Antibody replacements against a Methylobacterium DUF2188 protein

The antibody Fv covers one face of a DUF2188 domain-containing protein from an unclassified Methylobacterium. This surface comprises a helix rich in acidic and basic side chains, the neighbouring strands and a few loop residues. All structures and binding effects here are computed predictions, not measurements.

Target: MARERFTVNPNGDKGWTVKKGGAVIANTATQEDGIDRAVTAAKKVENGGGKAQVLIKNREGKVRDERTYGDDPNPPKG

Starting design: VH: EVQLVESGGGLVQPGGSLRLSCAASGFTFSSYDMSWVRQAPGKGLEWVSVIDGRGSTYYADSVKGRFTISRHNSKNTLYLQMNSLRAEDTAVYYCARNTYSSSVWGQGTTVTVSS VL: DIVMTQSPSFLSASVGDRVTITCRASQGIGEYNLAWYQQKPGKAPKLLIYAADTLKSGVPSRFSGSGSGTEFTLTISSLQPEDFATYYCQQNRGFPILTFGQGTKLEIK

The predicted pose of the binder on its target:
């Protein structure tokens, strides 16, 4: 079962875009709102038995944070 | 606990100006995005503007160039400066700490634009 | 703009009834971008449901939402006296243009 990828991306002066696999699923004014949407979508995938990840980009477009939902293939060392 | 109280509404002629204020309490104001949302009589809600905690601003096309959102974080206050007012700006204006999964709104302040 | 159309515009019901309100979008908005709000006279709207089916914290479990694409429903399984209000759906797929339905006024029979 493939891991669903959600991304939170800057959109210049137009705020932020939230993508599922590369398709835009929402546009938001703020990164916080974009994160909330991506996490909500990822948790729905997890609750349905699937796997997801959320990649959060900064204003320069660099991934700043990654969140994993479902079975984590690289869990933190204990 | 969380409270938002709008003020500054009133009757104004077309072309006039008005400044709305929203006093916030019960939360760390500077940490949240704040927005204005309006509701014309008998109509649904219309998002007007948002300002993030860092001061970046965004506007609906219907008000861009005429309205200015601002905040004073040390006073826990959000503002909306409304210039070049038109009849279609007549509405109740709500201050909101409004996010996708969470929403806290004030009671609203009424703006009437009429000759 | 995405036009949101609710039905019915007006609904009369009794305490204890099950009620359903529908909301239709003029184009697909997907399963993540529909919210339901409750508004009582003279009060600000209150968020009930986001992402079509996810209850906001503190909202009673008698409220539920469903739908995807263009058609969505809000259901109240057993109407209580405090539920008489106007209900709005809202699409929130596309900043800055967020649109609300025209509202459904739910009154006591």
């Amino acid at each position: 079962m493939a891991r669903e990828r959600f991304t939170v991306n800057p959109n210049g002066d137009k705020g932020w875009t939230v993508k599922k696999g590369g398709a835009v699923i929402a546009n938001t004014a703020t990164q916080e709102d974009g994160i909330d949407r991506a996490v909500t979508a990822a948790k729905k995938v997890e609750n349905g038995g699937g796997k997801a990840q959320v990649l959060i980009k900064n204003r320069e477009g660099k991934v700043r944070d990654e969140r994993t939902y479902g079975d984590d293939p690289n869990p933190p060392k204990g | 606990e969380v409270q938002l109280v709008e003020s500054g509404g009133g009757l104004v002629q077309p072309g006039g100006s008005l400044r709305l204020s929203c006093a916030a309490s019960g939360f760390t104001f500077s940490s949240y995005d704040m927005s204005w949302v309006r509701q014309a009589p008998g109509k649904g809600l219309e998002w007007v503007s948002v300002i993030d905690g860092r001061g970046s601003t965004y506007y609906a096309d219907s008000v861009k160039g005429r309205f200015t959102i601002s905040r004073h974080n040390s006073k826990n206050t959000l503002y909306l400066q409304m210039n070049s007012l038109r009849a279609e700006d007549t509405a109740v204006y709500y201050c909101a700490r409004n996010t996708y999964s969470s929403s806290v709104w004030g009671q609203g302040t009424t703006v009437t634009v009429s000759s | 703009d995405i036009v949101m159309t609710q039905s019915p515009s007006f609904l009369s019901a009794s305490v204890g009834d099950r009620v359903t309100i529908t909301c239709r979008a003029s184009q697909g908005i997907g399963e993540y971008n529909l919210a339901w709000y409750q508004q009582k006279p003279g009060k600000a709207p209150k968020l009930l449901i986001y992402a079509a089916d996810t209850l906001k914290s503190g909202v009673p479990s008698r409220f539920s939402g469903s739908g995807s694409g263009t058609e969505f429903t809000l259901t109240i399984s057993s109407l209580q006296p405090e539920d008489f209000a106007t209900y709005y759906c809202q699409q929130n797929r596309g900043f800055p243009i967020l649109t609300f339905g025209q509202g459904t006024k739910l009154e006591i029979k």

Numbering is sequential along each chain. Antibody residues carry VH or VL, and unprefixed residues are the target's. Each step is compared with the reference, the best design so far, and is carried forward only if it becomes the new reference.

Step 1. Problem: Predict the outcome of VH Y100→F + VL F95→K on complex formation. Solution: It is predicted to be disfavoured. VH Y100 lies against D36, R37 and T40, and VL F95 against N27, T28 and A29. One loses a hydroxyl and the other trades its ring for a charge. The variant cannot be placed reliably, so its contacts are unknown.

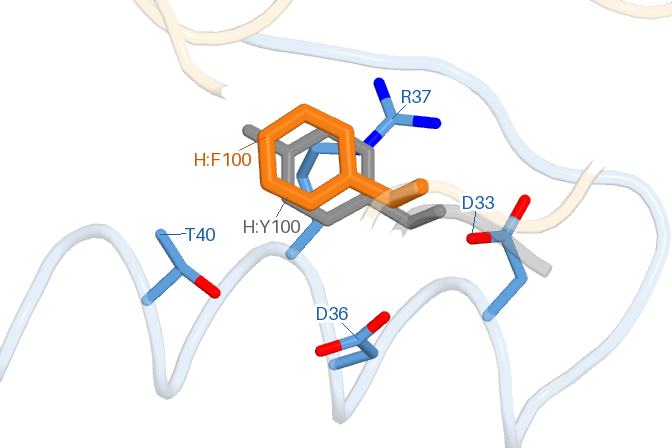
VH Y100→F beside D33, D36, R37 and T40, with the old side chain gray, the new one orange and target residues blue. Dashes in these pictures mark polar contacts in a single prediction; the description keeps to bonds found in a majority of the models.

Step 2. Problem: Does VL T54→K + VL F95→G strengthen or weaken the complex? Solution: It weakens the modelled complex greatly, leaving no dependable pose. Lysine may be repelled by K44, which VL T54 only grazes, while glycine removes the ring covering N27 to A29.

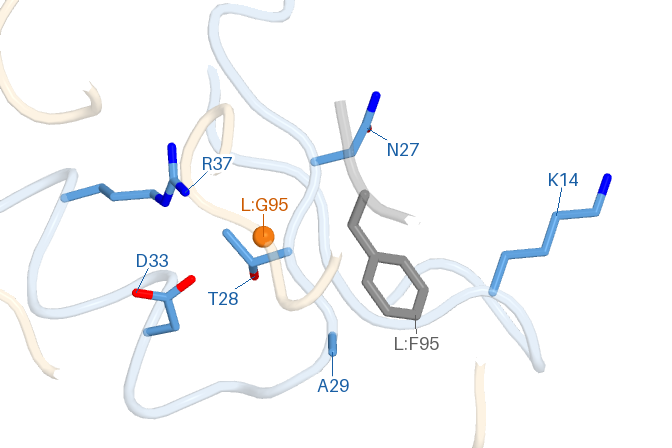
VL F95→G laid onto the earlier pose, near N27, T28 and A29.

Step 3. Problem: Is VH R54→G + VL F95→I tolerated without loss of affinity? Solution: No, much predicted affinity is lost, and the pose is uncertain. Removing VH R54 should ease repulsion from R59, but branched isoleucine may be a poor substitute for the flat ring in CDR-L3.

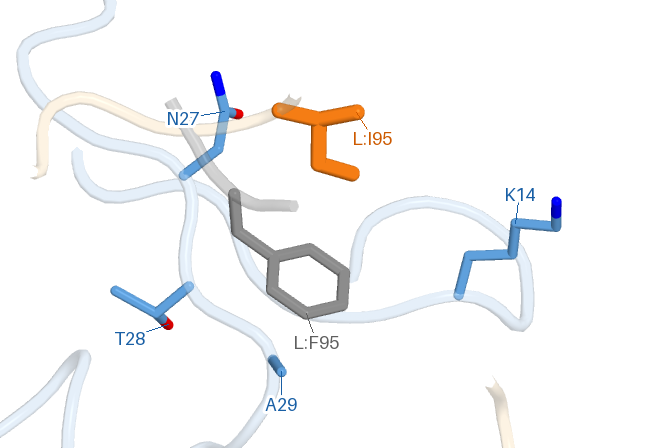
VL F95→I beside K14, N27, T28 and A29.

Step 4. Problem: Does VH S101→P + VL F95→N do anything to binding? Solution: Yes, predicted binding weakens sharply, with no settled pose. VH S101 hydrogen-bonds to D36 through both backbone and side chain, and proline has neither an amide hydrogen nor a hydroxyl. Asparagine also offers less nonpolar surface than VL F95.

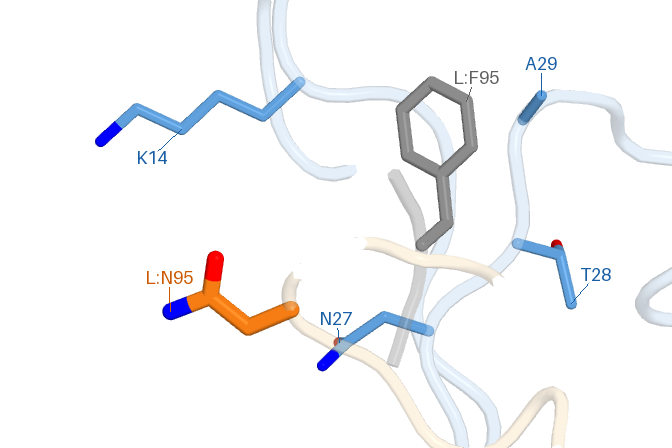
VL F95→N laid onto the earlier pose, near N27, T28 and A29.

Step 5. Problem: How does VH D33→N + VH S56→N affect complex formation? Solution: It is predicted to be disfavoured. VH N33 removes a like charge near E32 but exchanges a hydrogen bond to T30 for contact with A29. VH N56 gains a bond to the D13 backbone. Elsewhere, the VH D52 salt bridge to R59 and the VL Y32 contacts with K20 and I25 disappear, perhaps outweighing gains such as a VL E31 salt bridge to K20.

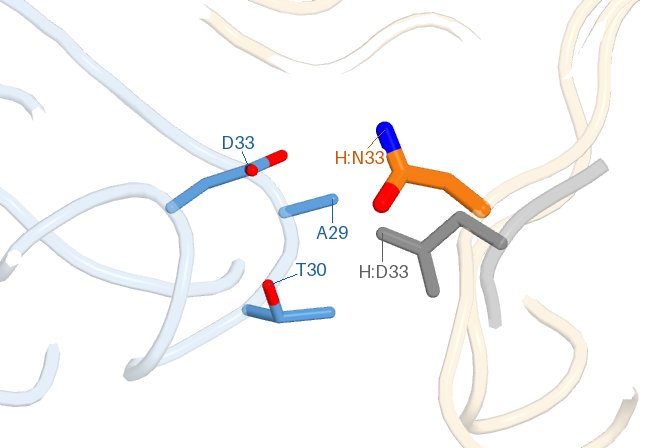
VH D33→N near A29, T30 and D33, with the old binder laid onto the new pose.

Step 6. Problem: Does VH T99→N + VL A51→G strengthen or weaken the complex? Solution: It is predicted to weaken it, and the placement is unreliable. VH T99 only brushes D33 and D36. The VL A51 backbone hydrogen-bonds to K44, and glycine may loosen that part of CDR-L2.

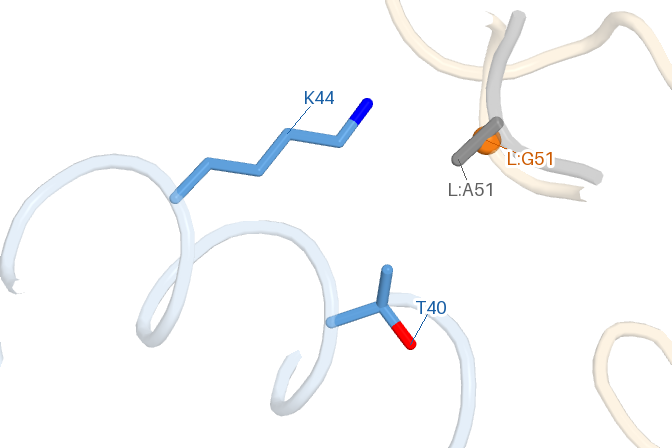
VL A51→G beside T40 and K44.

Step 7. Problem: Is VH Y100→S + VL T54→F tolerated without loss of affinity? Solution: Yes, predicted affinity even improves, and this becomes the reference. VH S100 keeps the backbone bond to D33 and swaps broad ring contact for hydrogen bonds to D36 and R37. VL F54 rests against T40, K43 and K44, plausibly exploiting the lysines' nonpolar stems. Either replacement may drive the gain, which comes despite losing the VH D52 salt bridge.

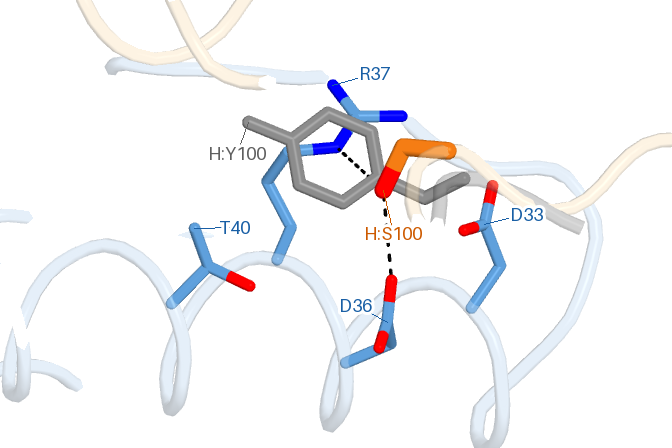
VH Y100→S beside D33, D36, R37 and T40.

Step 8. Problem: Does VL R93→L + VL F95→I change binding at all? Solution: Yes, predicted binding falls steeply, and no pose is trustworthy. VL R93 touches I25 and hydrogen-bonds to the backbones of V24 and N27. Leucine cannot supply the side-chain bond to V24, and the nearby ring goes too.

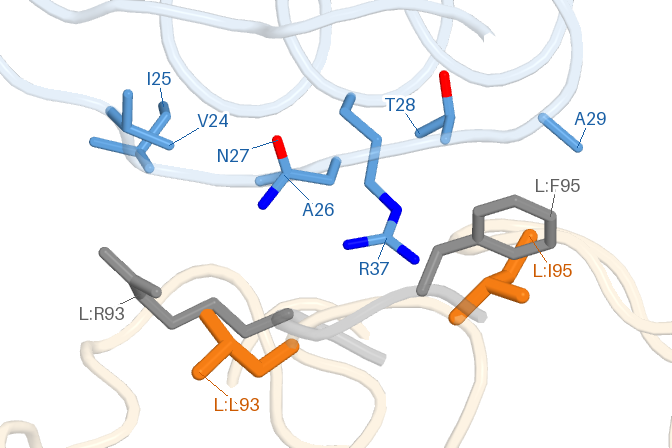
VL R93→L + VL F95→I beside the stretch from V24 to A29.

Step 9. Problem: Predict the effect of VH D33→S + VH T99→I on complex formation. Solution: It is predicted to be favoured, making this the reference. VH S33 sheds a negative charge near the target's D33, still touches T30 and gains a backbone bond to E32. VH I99 adds contact with E32 to that with D36, and VH S100 gains a bond to D33. Less repulsion and closer packing may both contribute.

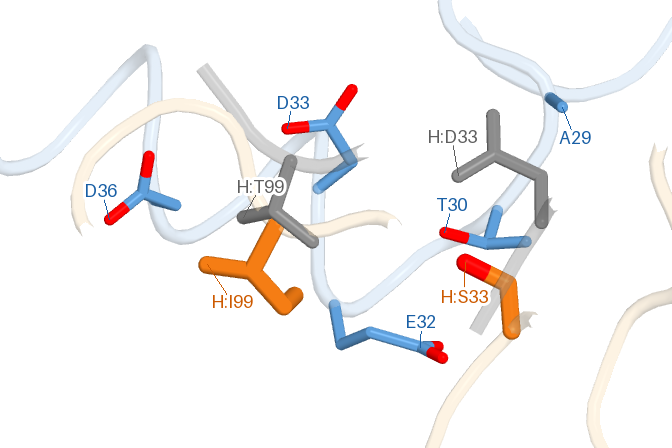
VH D33→S + VH T99→I beside T30, E32, D33 and D36.

Step 10. Problem: Does VL E31→S + VL A51→Q strengthen or weaken the complex? Solution: The prediction is a much weaker complex of uncertain geometry. Both original residues meet K44. Serine removes a complementary charge, and glutamine may crowd the backbone bond made by VL A51.

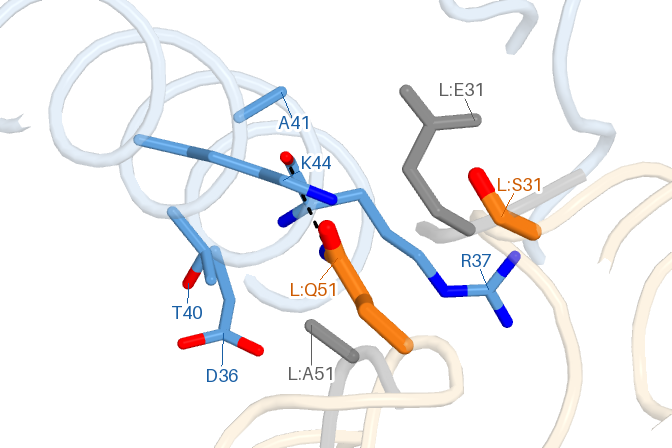
VL E31→S + VL A51→Q near T40, A41 and K44.

Step 11. Problem: Is VL A51→L + VL F54→A tolerated without loss of affinity? Solution: No, the predicted loss is large, and the pose is unresolved. Leucine adds bulk where the backbone approaches K44, while alanine removes the ring lying on K43 and K44.

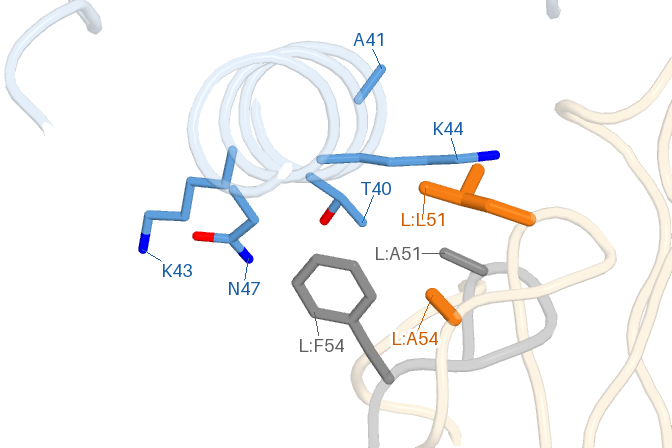
VL A51→L + VL F54→A near T40, K43 and K44.

Step 12. Problem: Does VL E31→R + VL F54→Q do anything to binding? Solution: Yes, it greatly weakens predicted binding, without a reliable placement. Arginine puts a positive charge by K44, and polar glutamine probably covers the lysine stems less well than phenylalanine.

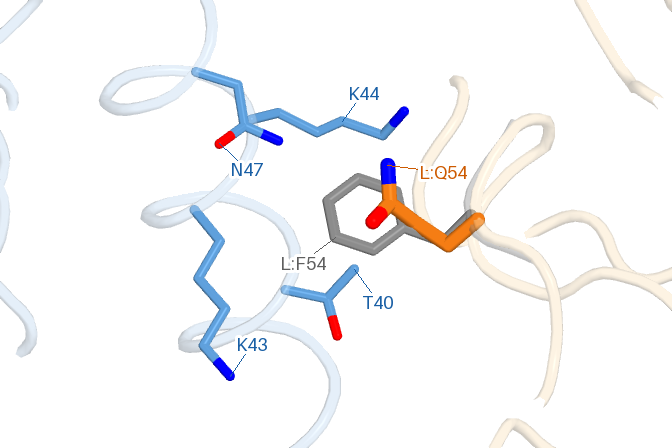
VL F54→Q laid onto the earlier pose, near K43 and K44.

Step 13. Problem: How does VH Y58→P + VL F95→Y affect complex formation? Solution: It is predicted to be strongly disfavoured. Proline gives up the contact of VH Y58 with A29. VL Y95 still covers N27 to A29 but loses the K14 contact and the N27 backbone bond. VH contacts with T30, E32 and D33 also go, suggesting a wider shift.

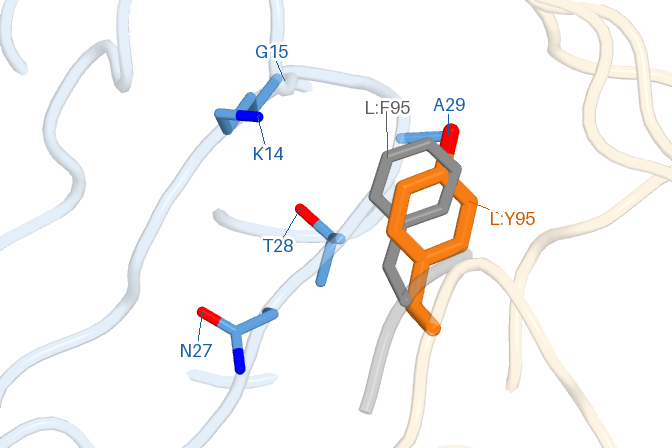
VL F95→Y beside K14, N27, T28 and A29.

Step 14. Problem: Does VH S101→I + VL F95→M strengthen or weaken the complex? Solution: It weakens the modelled complex greatly. Methionine keeps the ring's contacts, whereas VH I101 touches D36 without either of serine's hydrogen bonds. Its CDR-H3 neighbours lose contacts with E32 and D33. This points toward VH position 101, though the pairing leaves doubt.

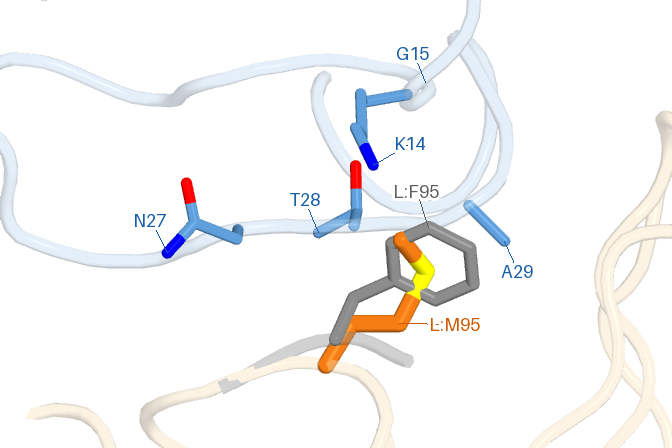
VL F95→M beside K14, N27, T28 and A29.

Step 15. Problem: Is VH S33→Q + VH S101→Y tolerated without loss of affinity? Solution: No, predicted affinity drops sharply. VH Q33 bonds to T30 but loses the backbone bond to E32. VH Y101 reaches R37 and T40 and abandons D36, as do VH I99 and the VH S100 side chain. The bulkier residues probably displace CDR-H3.

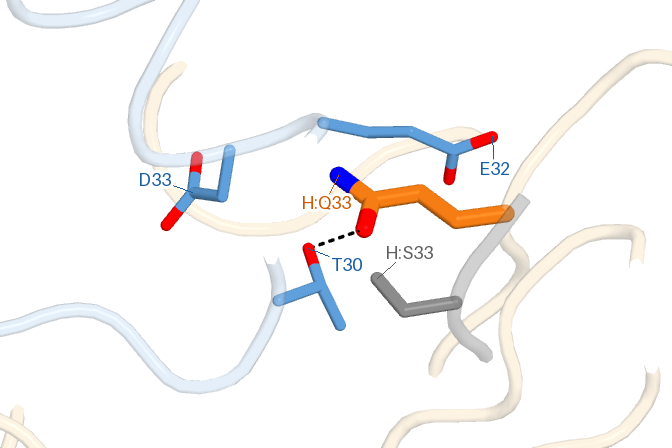
VH S33→Q beside T30, E32 and D33.

Step 16. Problem: Does VH I99→T + VH S100→Y change binding at all? Solution: Yes, restoring these starting residues weakens predicted binding greatly. Threonine loses the packing against E32 and D36. Tyrosine again covers D36, R37 and T40 but lacks serine's side-chain bonds to D33 and D36. Since VH S33 and VL F54 remain, the CDR-H3 pair matters in its own right.

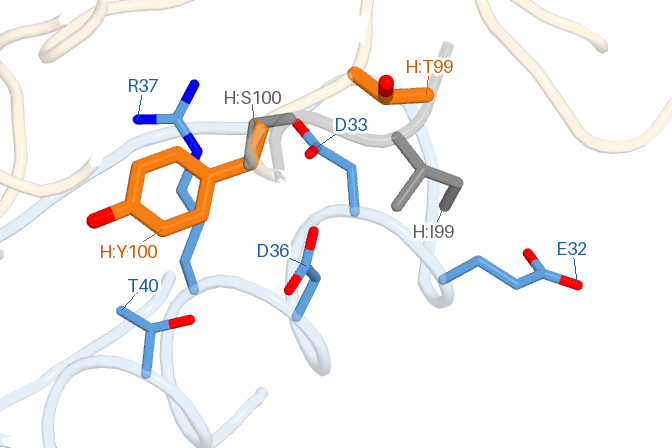
VH I99→T + VH S100→Y beside E32, D33, D36, R37 and T40.

Step 17. Problem: Predict the outcome of VL G94→Q + VL I97→G on complex formation. Solution: It is predicted to be favoured, and this becomes the reference. VL position 94 only skims N27 before and after, VL position 97 makes no lasting target contact, and VH S100 loses its side-chain bond to D36. The contacts do not explain the gain.

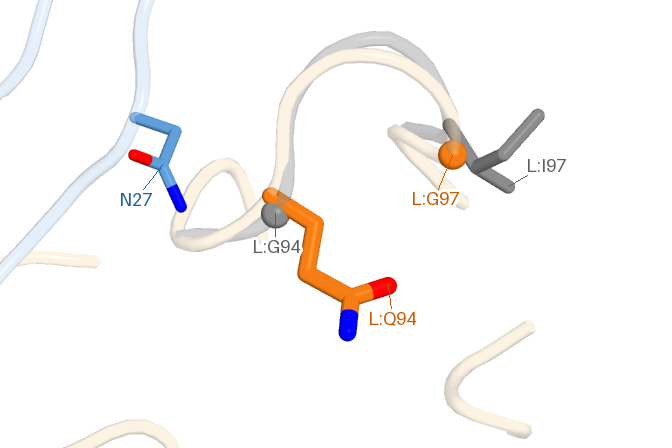
VL G94→Q + VL I97→G, with N27 drawn.

The best design overall carries VH D33→S + VH T99→I + VH Y100→S + VL T54→F + VL G94→Q + VL I97→G. It is predicted to bind far better than the start, with a confidently modelled interface.

Final design: VH: EVQLVESGGGLVQPGGSLRLSCAASGFTFSSYSMSWVRQAPGKGLEWVSVIDGRGSTYYADSVKGRFTISRHNSKNTLYLQMNSLRAEDTAVYYCARNISSSSVWGQGTTVTVSS VL: DIVMTQSPSFLSASVGDRVTITCRASQGIGEYNLAWYQQKPGKAPKLLIYAADFLKSGVPSRFSGSGSGTEFTLTISSLQPEDFATYYCQQNRQFPGLTFGQGTKLEIK

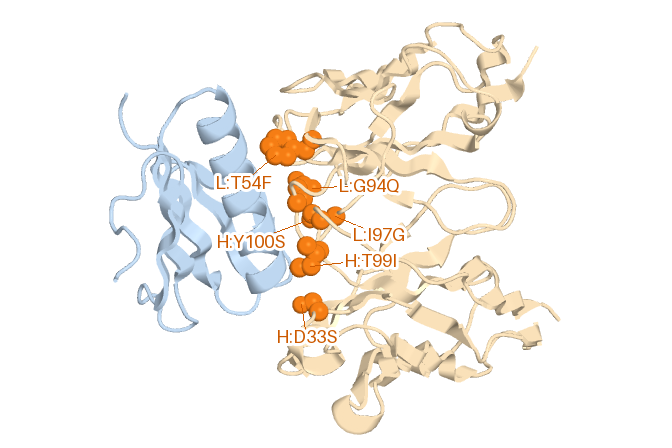
The whole final complex, with the target pale blue, the binder pale orange and side chains that differ from the start as orange spheres.

Replacements always come in pairs, so preferences at single positions are inferences. Along the acidic stretch of E32, D33 and D36, the predictions favour small hydrogen-bonding serines at VH 33, 100 and 101, with isoleucine packing at VH 99. Around K43 and K44, they favour a ring at VL 54, alanine at VL 51 and acidic VL E31 and VL D53. VL N33 and VL N92 hydrogen-bond to R37 and VL Y32 covers I25, A41 and K44, although none of these three is varied.

Along V24 to A29, the predictions favour keeping VL R93 and VL F95, with VH Y58 alongside; every pair that replaces VL F95 fares worse. They argue against bulk or proline at VH 101, positive charges beside K44, and any replacement that costs the hydrogen bonds from VH S101 to D36.